# Fitting a minibinder to a mixed polar and nonpolar surface

A surface that mixes charged groups, exposed backbone and nonpolar side chains poses a chemical problem: a binder must cover the nonpolar parts while replacing the hydrogen bonds to water that it strips from the polar ones. Here that surface belongs to phenylphosphate carboxylase subunit delta from a Phycisphaerae bacterium, and the binder is a miniprotein of 63 residues.

Target sequence, possibly one domain of the protein: MDHDTAARIRLLCLDVDGVMTDGRLQLDADGREAKSFHIHDGLGIKLWQATGRQVAVITGRSSKPVRDRCQELGITLLADGQEKKWPAWNNILAKAGVSAEASAMIGDDLPDLPLIQAAGVGIAVANAVPEVKDMADLVTTRAGGDGAIREAIQLILTQTGEWKSLVQSFTSDLAEVPQS

Starting binder: SREEMISRLRDKIRRAERAKPRFSWSVKEGDGGEVIARFLEEFLEALAEAVRYAREVARALRQ

The predicted pose of the binder on its target:
Amino acid sequence: MDHDTAARIRLLCLDVDGVMTDGRLQLDADGREAKSFHIHDGLGIKLWQATGRQVAVITGRSSKPVRDRCQELGITLLADGQEKKWPAWNNILAKAGVSAEASAMIGDDLPDLPLIQAAGVGIAVANAVPEVKDMADLVTTRAGGDGAIREAIQLILTQTGEWKSLVQSFTSDLAEVPQS
Amino acid sequence: SREEMISRLRDKIRRAERAKPRFSWSVKEGDGGEVIARFLEEFLEALAEAVRYAREVARALRQ
């Protein structure tokens, strides 16, 4: 990914299962879901937002853990329960006020293909299906639920030259450090 | 420089190549006419820019 491509990205779009999580469904006898999120991804998201950029979450499932995680991270652009991701994604772009070229999509499975192809940058996680990896512009070395989102954010912000300053903010007496 | 012009041309071509599937998916998914038109216009503008710049590069290479 070159500097000009990275500099255009203003919106990071995420799938949940297999991207924010490892893709396992944890259901109890009553059908209640639990989800495991990686805290490195949480801080990565906070640092991304500190640059004035946005995050959106687009998922076919609807669950309280996802809504709570989005609220905790300050992610207001959540489209859950979506049978088709394309219409939801266009609505997200409109709400965010950004073009498709200014977006990145991180995905793992076949429903993500239209978004992976259409985004300014398509990103596959290490655990993605082969079709998503083949379509994507890059593949993370870390898996979903295991820091893939943090890796992608760090890659983009390193290319824009912003990552070093964000890291330095953790050593400044006057800086307010984002919480994840 | 020649290297910079060629690099910029490759970027413009790549941006046009990426804009085409946005239009194609919009049609396939049955978006409203305004959304389809926006993606089509974005594709056509990227394509036109690549063509205009390619002609400038070709002219410069002949100098």

All structures and outcomes here come from computed predictions, and none reflects a measured affinity. Each step alters the template, meaning the best design so far, and every change is in the binder.

At the start, the binder's first helix makes most of the contacts. Its Asp11, Arg14, Arg15 and Arg18 meet charged target residues, its Arg22 reaches the target backbone, and its Trp25 and Glu29 lie against target Trp86. The binder's loop and second helix add contacts nearby.

## Around target Trp86 and Asn90

Step 1 makes the change p.Trp25Arg, and predicted binding is improved. The tryptophan rests against target Trp86 and Pro114 and hydrogen-bonds to Gln117. Arginine loses that bond but keeps the packing, plausibly because it is long and ends in a flat group. Elsewhere, binder Asp31 and Val35 gain contact with target Asn90, and binder Glu42 with target Ser99, while binder Asp11 loses its salt bridge and Pro21 its packing. The benefit may therefore come from how the whole binder settles. This variant becomes the template.

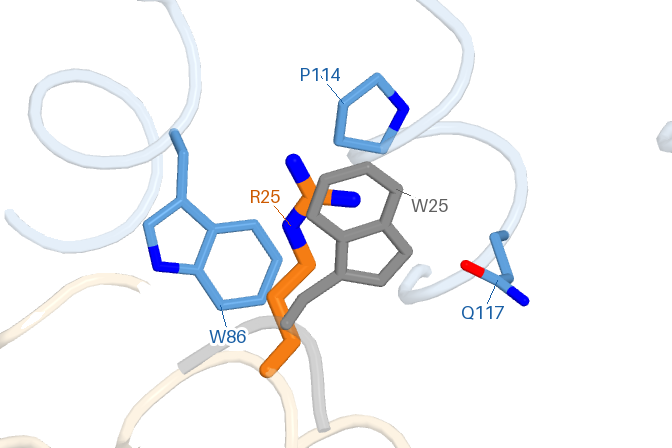
The change p.Trp25Arg, with the old side chain in gray, the new one in orange, and target Trp86, Pro114 and Gln117 in blue. Dashes in these pictures mark polar contacts in a single prediction; only those that persist from model to model count as bonds in the text.

Step 2 combines p.Arg22Tyr with p.Val35Asn and is strongly disfavored by the calculation. In the template, Arg22 lies across target Ala100, Glu101 and Ala118 and hydrogen-bonds to the Ala118 backbone, while Val35, on the second helix, touches target Asn90. The variant cannot be placed reliably. A rigid ring may not reproduce arginine's reach, and asparagine removes a nonpolar surface, but either could be responsible.

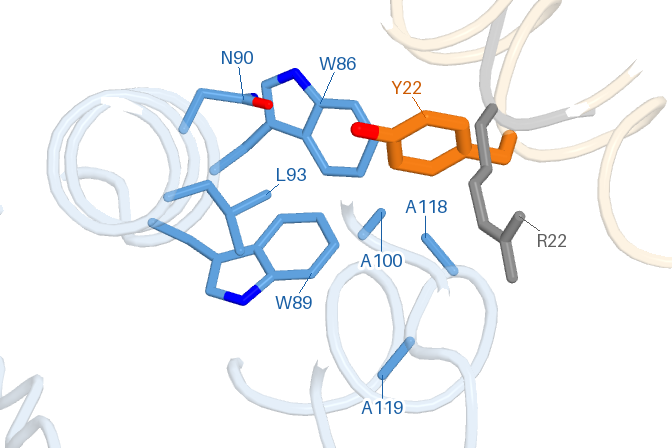
The change p.Arg22Tyr beside target Trp86, Trp89, Asn90, Leu93, Ala100, Ala118 and Ala119.

With p.Arg38Glu in step 3, predicted binding is reduced. Arg38, on the second helix, hydrogen-bonds to the backbone of target Val98, whereas glutamate finds no lasting partner. Binder Val35 and Glu42 also lose their contacts. A carboxylate cannot donate a hydrogen bond as arginine does, so the change probably releases a tether for this helix. Arg38 stays.

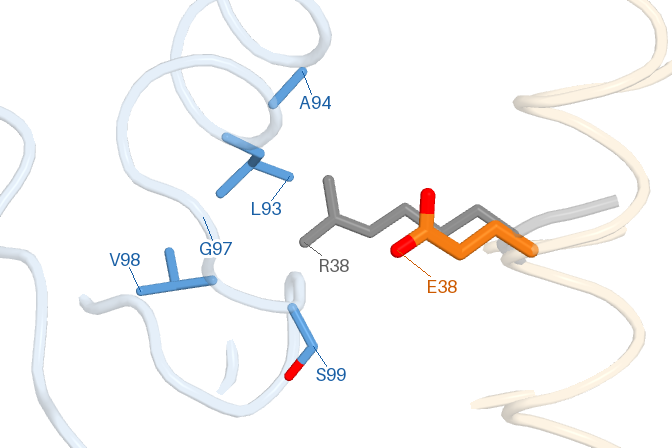
The change p.Arg38Glu near target Leu93, Ala94, Gly97, Val98 and Ser99.

## Along the first helix and its flank

Step 4 pairs p.Arg15His with p.Arg25Gly, and the modelled interface deteriorates sharply. Binder Arg15 normally forms a salt bridge with target Glu101 and leans on target Arg8 despite their like charges, while binder Arg25 covers target Trp86 and Pro114. No dependable arrangement emerges for the variant. Histidine is shorter and mostly neutral, and glycine offers no side chain and tends to destabilize helices, so both changes are suspect.

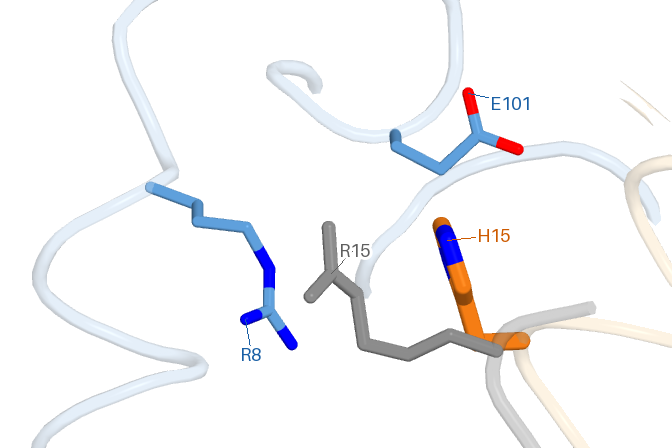
The change p.Arg15His with target Arg8 and Glu101.

Step 5 introduces p.Arg14Tyr and p.Pro21Asn, and the variant is predicted to bind better. Position 14 trades a salt bridge with target Asp137 for a glancing contact, and position 21 holds no steady contact before or after. The contacts do not explain the gain. Removing a proline from within a helix may help its backbone geometry, and binder Asp11 no longer sits close to the like charge of target Asp2, but neither change is tested alone. Both enter the template.

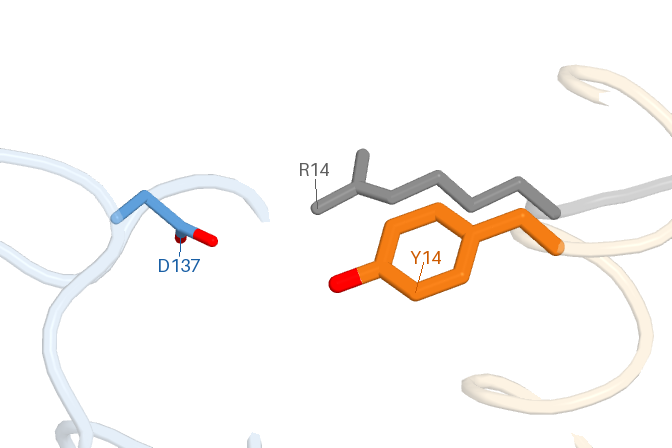
The change p.Arg14Tyr next to target Asp137.

In step 6, p.Glu29Val and p.Phe39Val together greatly reduce predicted binding. Binder Glu29 and Phe39 both rest against target Trp86, with Phe39 also reaching target Asn90 from the second helix. The variant's position is too uncertain to assign contacts. The short, branched valines may fail to reach the target, and they suit helices less well.

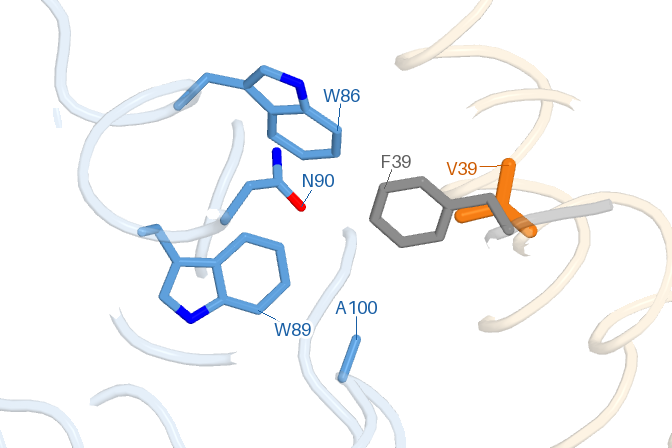
The change p.Phe39Val with target Trp86, Trp89, Asn90 and Ala100.

## The target backbone near Ala119

Step 7 tries p.Arg18Lys with p.Glu29Lys, a pair that the calculation strongly disfavors. In the template, Arg18 hydrogen-bonds to the backbone of target Gln117, Ala119 and Gly120 and forms a salt bridge with Asp137, while binder Glu29 lies against target Trp86. The variant yields no trustworthy complex. One change preserves a charge and the other reverses one, but this step cannot separate their effects.

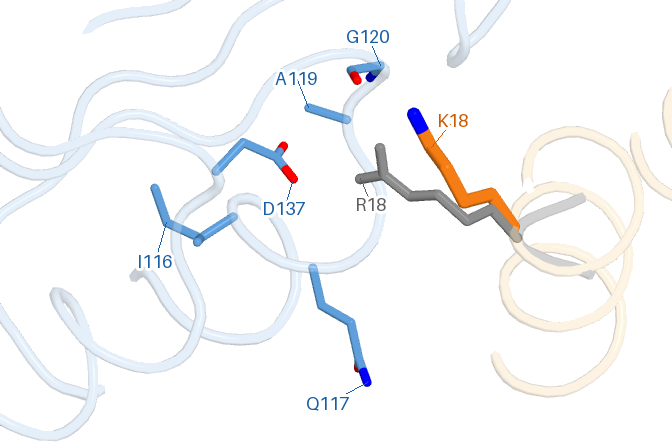
The change p.Arg18Lys, with the variant laid onto the earlier design's pose, beside target Ile116, Gln117, Ala119, Gly120 and Asp137.

Step 8 tries p.Arg18Lys with p.Arg25Trp, and the modelled interface improves greatly. Lys18 keeps the salt bridge to target Asp137, bonds to the backbone of Ile116, Gln117 and Ala119, and rests against Gly120. Its compact ammonium group plausibly suits the carbonyls exposed where a target helix ends. Binder Trp25 covers target Trp86, Pro114 and now Leu113, and again bonds to Gln117. Binder Asp11 regains its salt bridge to target Arg8, though near the like charges of Asp2 and Asp4, while binder Asp31 and Phe39 let go of target Asn90.

Both changes enter the template, and the credit belongs to the pair. Since arginine outranks tryptophan in step 1, the preference at position 25 may depend on its neighbors. Lys18 is evidently acceptable here, which casts suspicion on Lys29 in step 7.

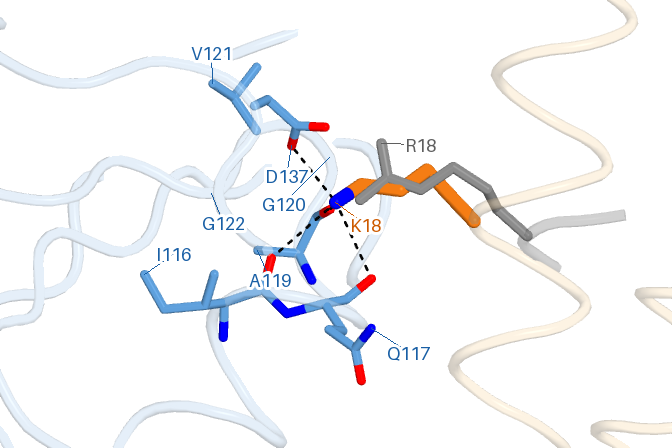
The change p.Arg18Lys among target Ile116, Gln117, Ala119, Gly120, Val121, Gly122 and Asp137.

After p.Tyr14Ala and p.Arg22Ser in step 9, the design is predicted to bind far worse. In the current template, Tyr14 lies against target Asp137 and hydrogen-bonds both to it and to the Gly120 backbone, and alanine keeps none of this. Ser22 only grazes target Trp86 and Ala118, losing arginine's packing and backbone bond. Binder Asp11 also loses its salt bridge, and Trp25 its contact with target Leu113. Shortening both side chains seems to loosen much of the helix's hold.

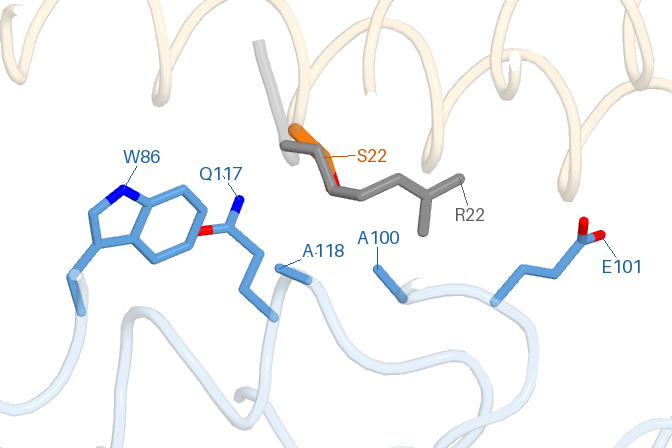
The change p.Arg22Ser with target Trp86, Ala100, Glu101, Gln117 and Ala118.

## From target Arg8 to Asp137

Step 10 brings p.Asp11Gln and p.Arg15Ser, and predicted binding is reduced. Gln11 hydrogen-bonds to target Asp2, Thr5 and Arg8, and binder Ser15 to target Glu101. The close like charges disappear, but so do the salt bridges to target Arg8 and Glu101 and the packing of the long arginine. Neutral hydrogen bonds apparently do not repay these losses, so the charged pair stays.

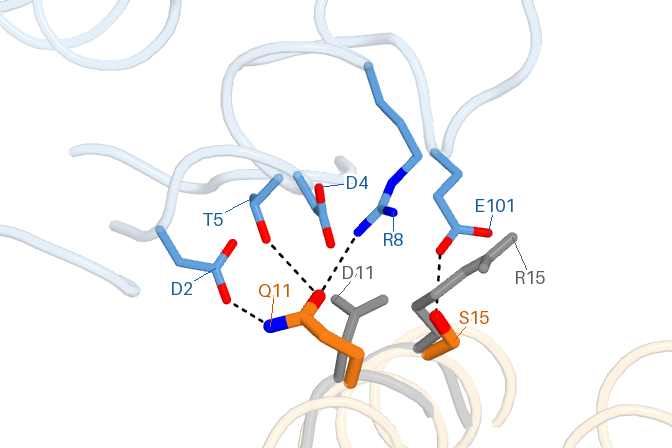
The changes p.Asp11Gln and p.Arg15Ser with target Asp2, Asp4, Thr5, Arg8 and Glu101.

The single change of step 11, p.Tyr14Glu, is disfavored by the calculation. Tyrosine's packing and hydrogen bonds give way to a negative charge beside target Asp137. Binder Lys18 also loses its contacts with target Gln117 and Gly120. Repulsion and loss of the ring probably both contribute.

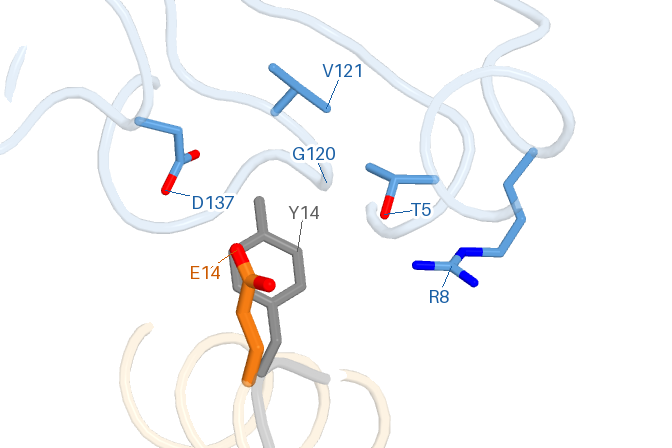
The change p.Tyr14Glu near target Thr5, Arg8, Gly120, Val121 and Asp137.

## Between target Asp137 and Trp86

Step 12 joins p.Lys18Asn to p.Trp25Val, and the modelled interface deteriorates severely. Asn18 makes no stable contact, giving up lysine's salt bridge and backbone bonds. Val25 reaches only target Trp86, leaving Leu113, Pro114 and Gln117. The binder shifts on the target, as might be expected when two anchoring side chains shrink at once.

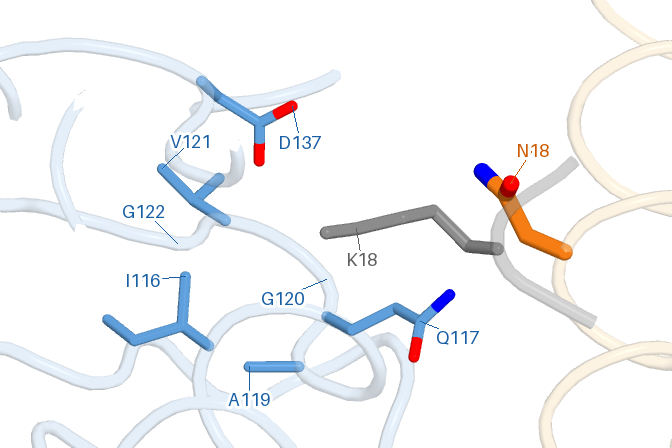
The change p.Lys18Asn with target Ile116, Gln117, Ala119, Gly120, Val121, Gly122 and Asp137.

In step 13, p.Tyr14Phe and p.Glu29Gln leave predicted binding essentially unchanged. Phe14 still lies against target Asp137 without tyrosine's hydrogen bonds, and binder Gln29 still meets target Trp86. Unless the two effects cancel, packing seems to matter more here than the hydroxyl or the negative charge. The template keeps Tyr14 and Glu29.

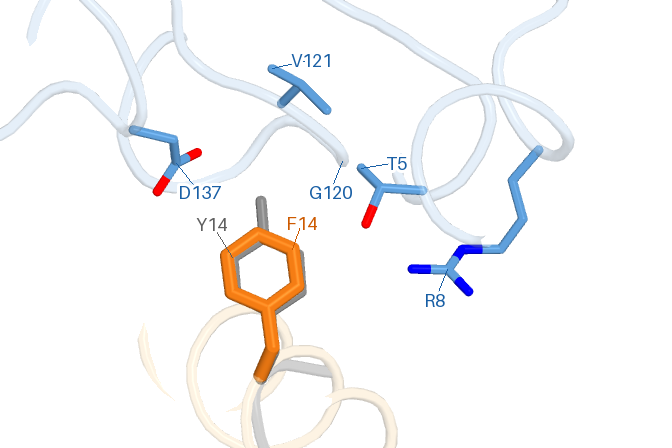
The change p.Tyr14Phe near target Thr5, Arg8, Gly120, Val121 and Asp137.

Step 14 makes p.Trp25Leu alone, and the variant is predicted to bind much worse. Leucine touches target Trp86, Pro114 and Gln117, but misses Leu113 and cannot hydrogen-bond to Gln117. Binder Lys18 also loses contact with target Gly120. Nonpolar character alone appears insufficient: both tryptophan and arginine offer greater reach and a flat group, which may be what this patch prefers.

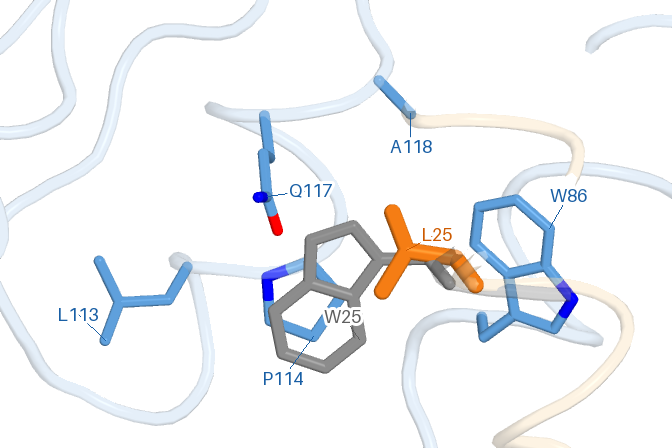
The change p.Trp25Leu against target Trp86, Leu113, Pro114, Gln117 and Ala118.

With p.Phe39His in step 15, predicted binding is about the same. Phenylalanine touches target Trp86, whereas histidine has no persistent target contact, suggesting that this contact contributes little in the present template. Phe39 is retained.

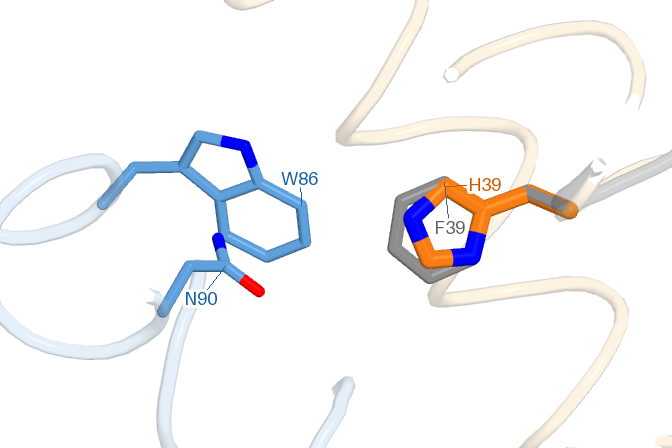
The change p.Phe39His beside target Trp86 and Asn90.

## The whole interface

The best design overall is the template from step 8, which has a confidently modelled interface and is predicted to bind far better than the start. It carries p.Arg14Tyr, p.Arg18Lys and p.Pro21Asn, with position 25 back at tryptophan. In this complex, binder Asn21 rests against target Gln117 and hydrogen-bonds to its backbone.

Final binder: SREEMISRLRDKIYRAEKAKNRFSWSVKEGDGGEVIARFLEEFLEALAEAVRYAREVARALRQ

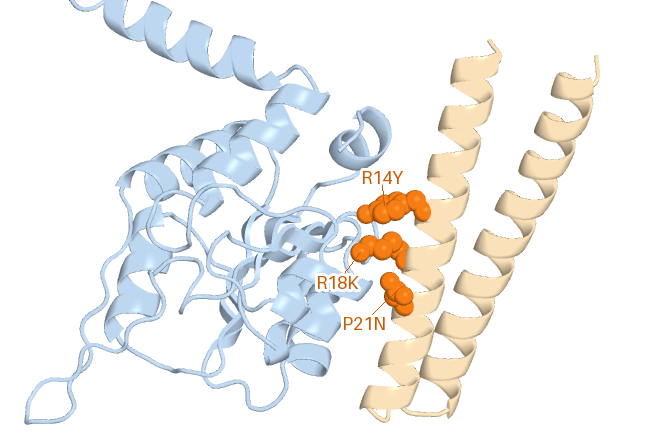
The whole final complex, with the target in pale blue, the binder in pale orange, and side chains that differ from the start as orange spheres.

The predictions favor an interface carried by the binder's first helix. At its center are a lysine at position 18, linking the target backbone to Asp137, and a tryptophan at 25, spanning target Trp86, Leu113 and Pro114. They also favor an aromatic ring at binder position 14, arginines at 22 and 38 that reach the target backbone, and Asp11 and Arg15 opposite target Arg8 and Glu101. Support for positions 11, 15, 18, 21, 22 and 29 comes only from paired changes and is less certain.

Binder position 29 appears to tolerate glutamine, and position 39 histidine. The calculations argue against glutamate at 14 or 38 and leucine at 25. More tentatively, they disfavor proline at 21, valine or lysine at 29, and short side chains at 14, 15, 18, 22 or 25.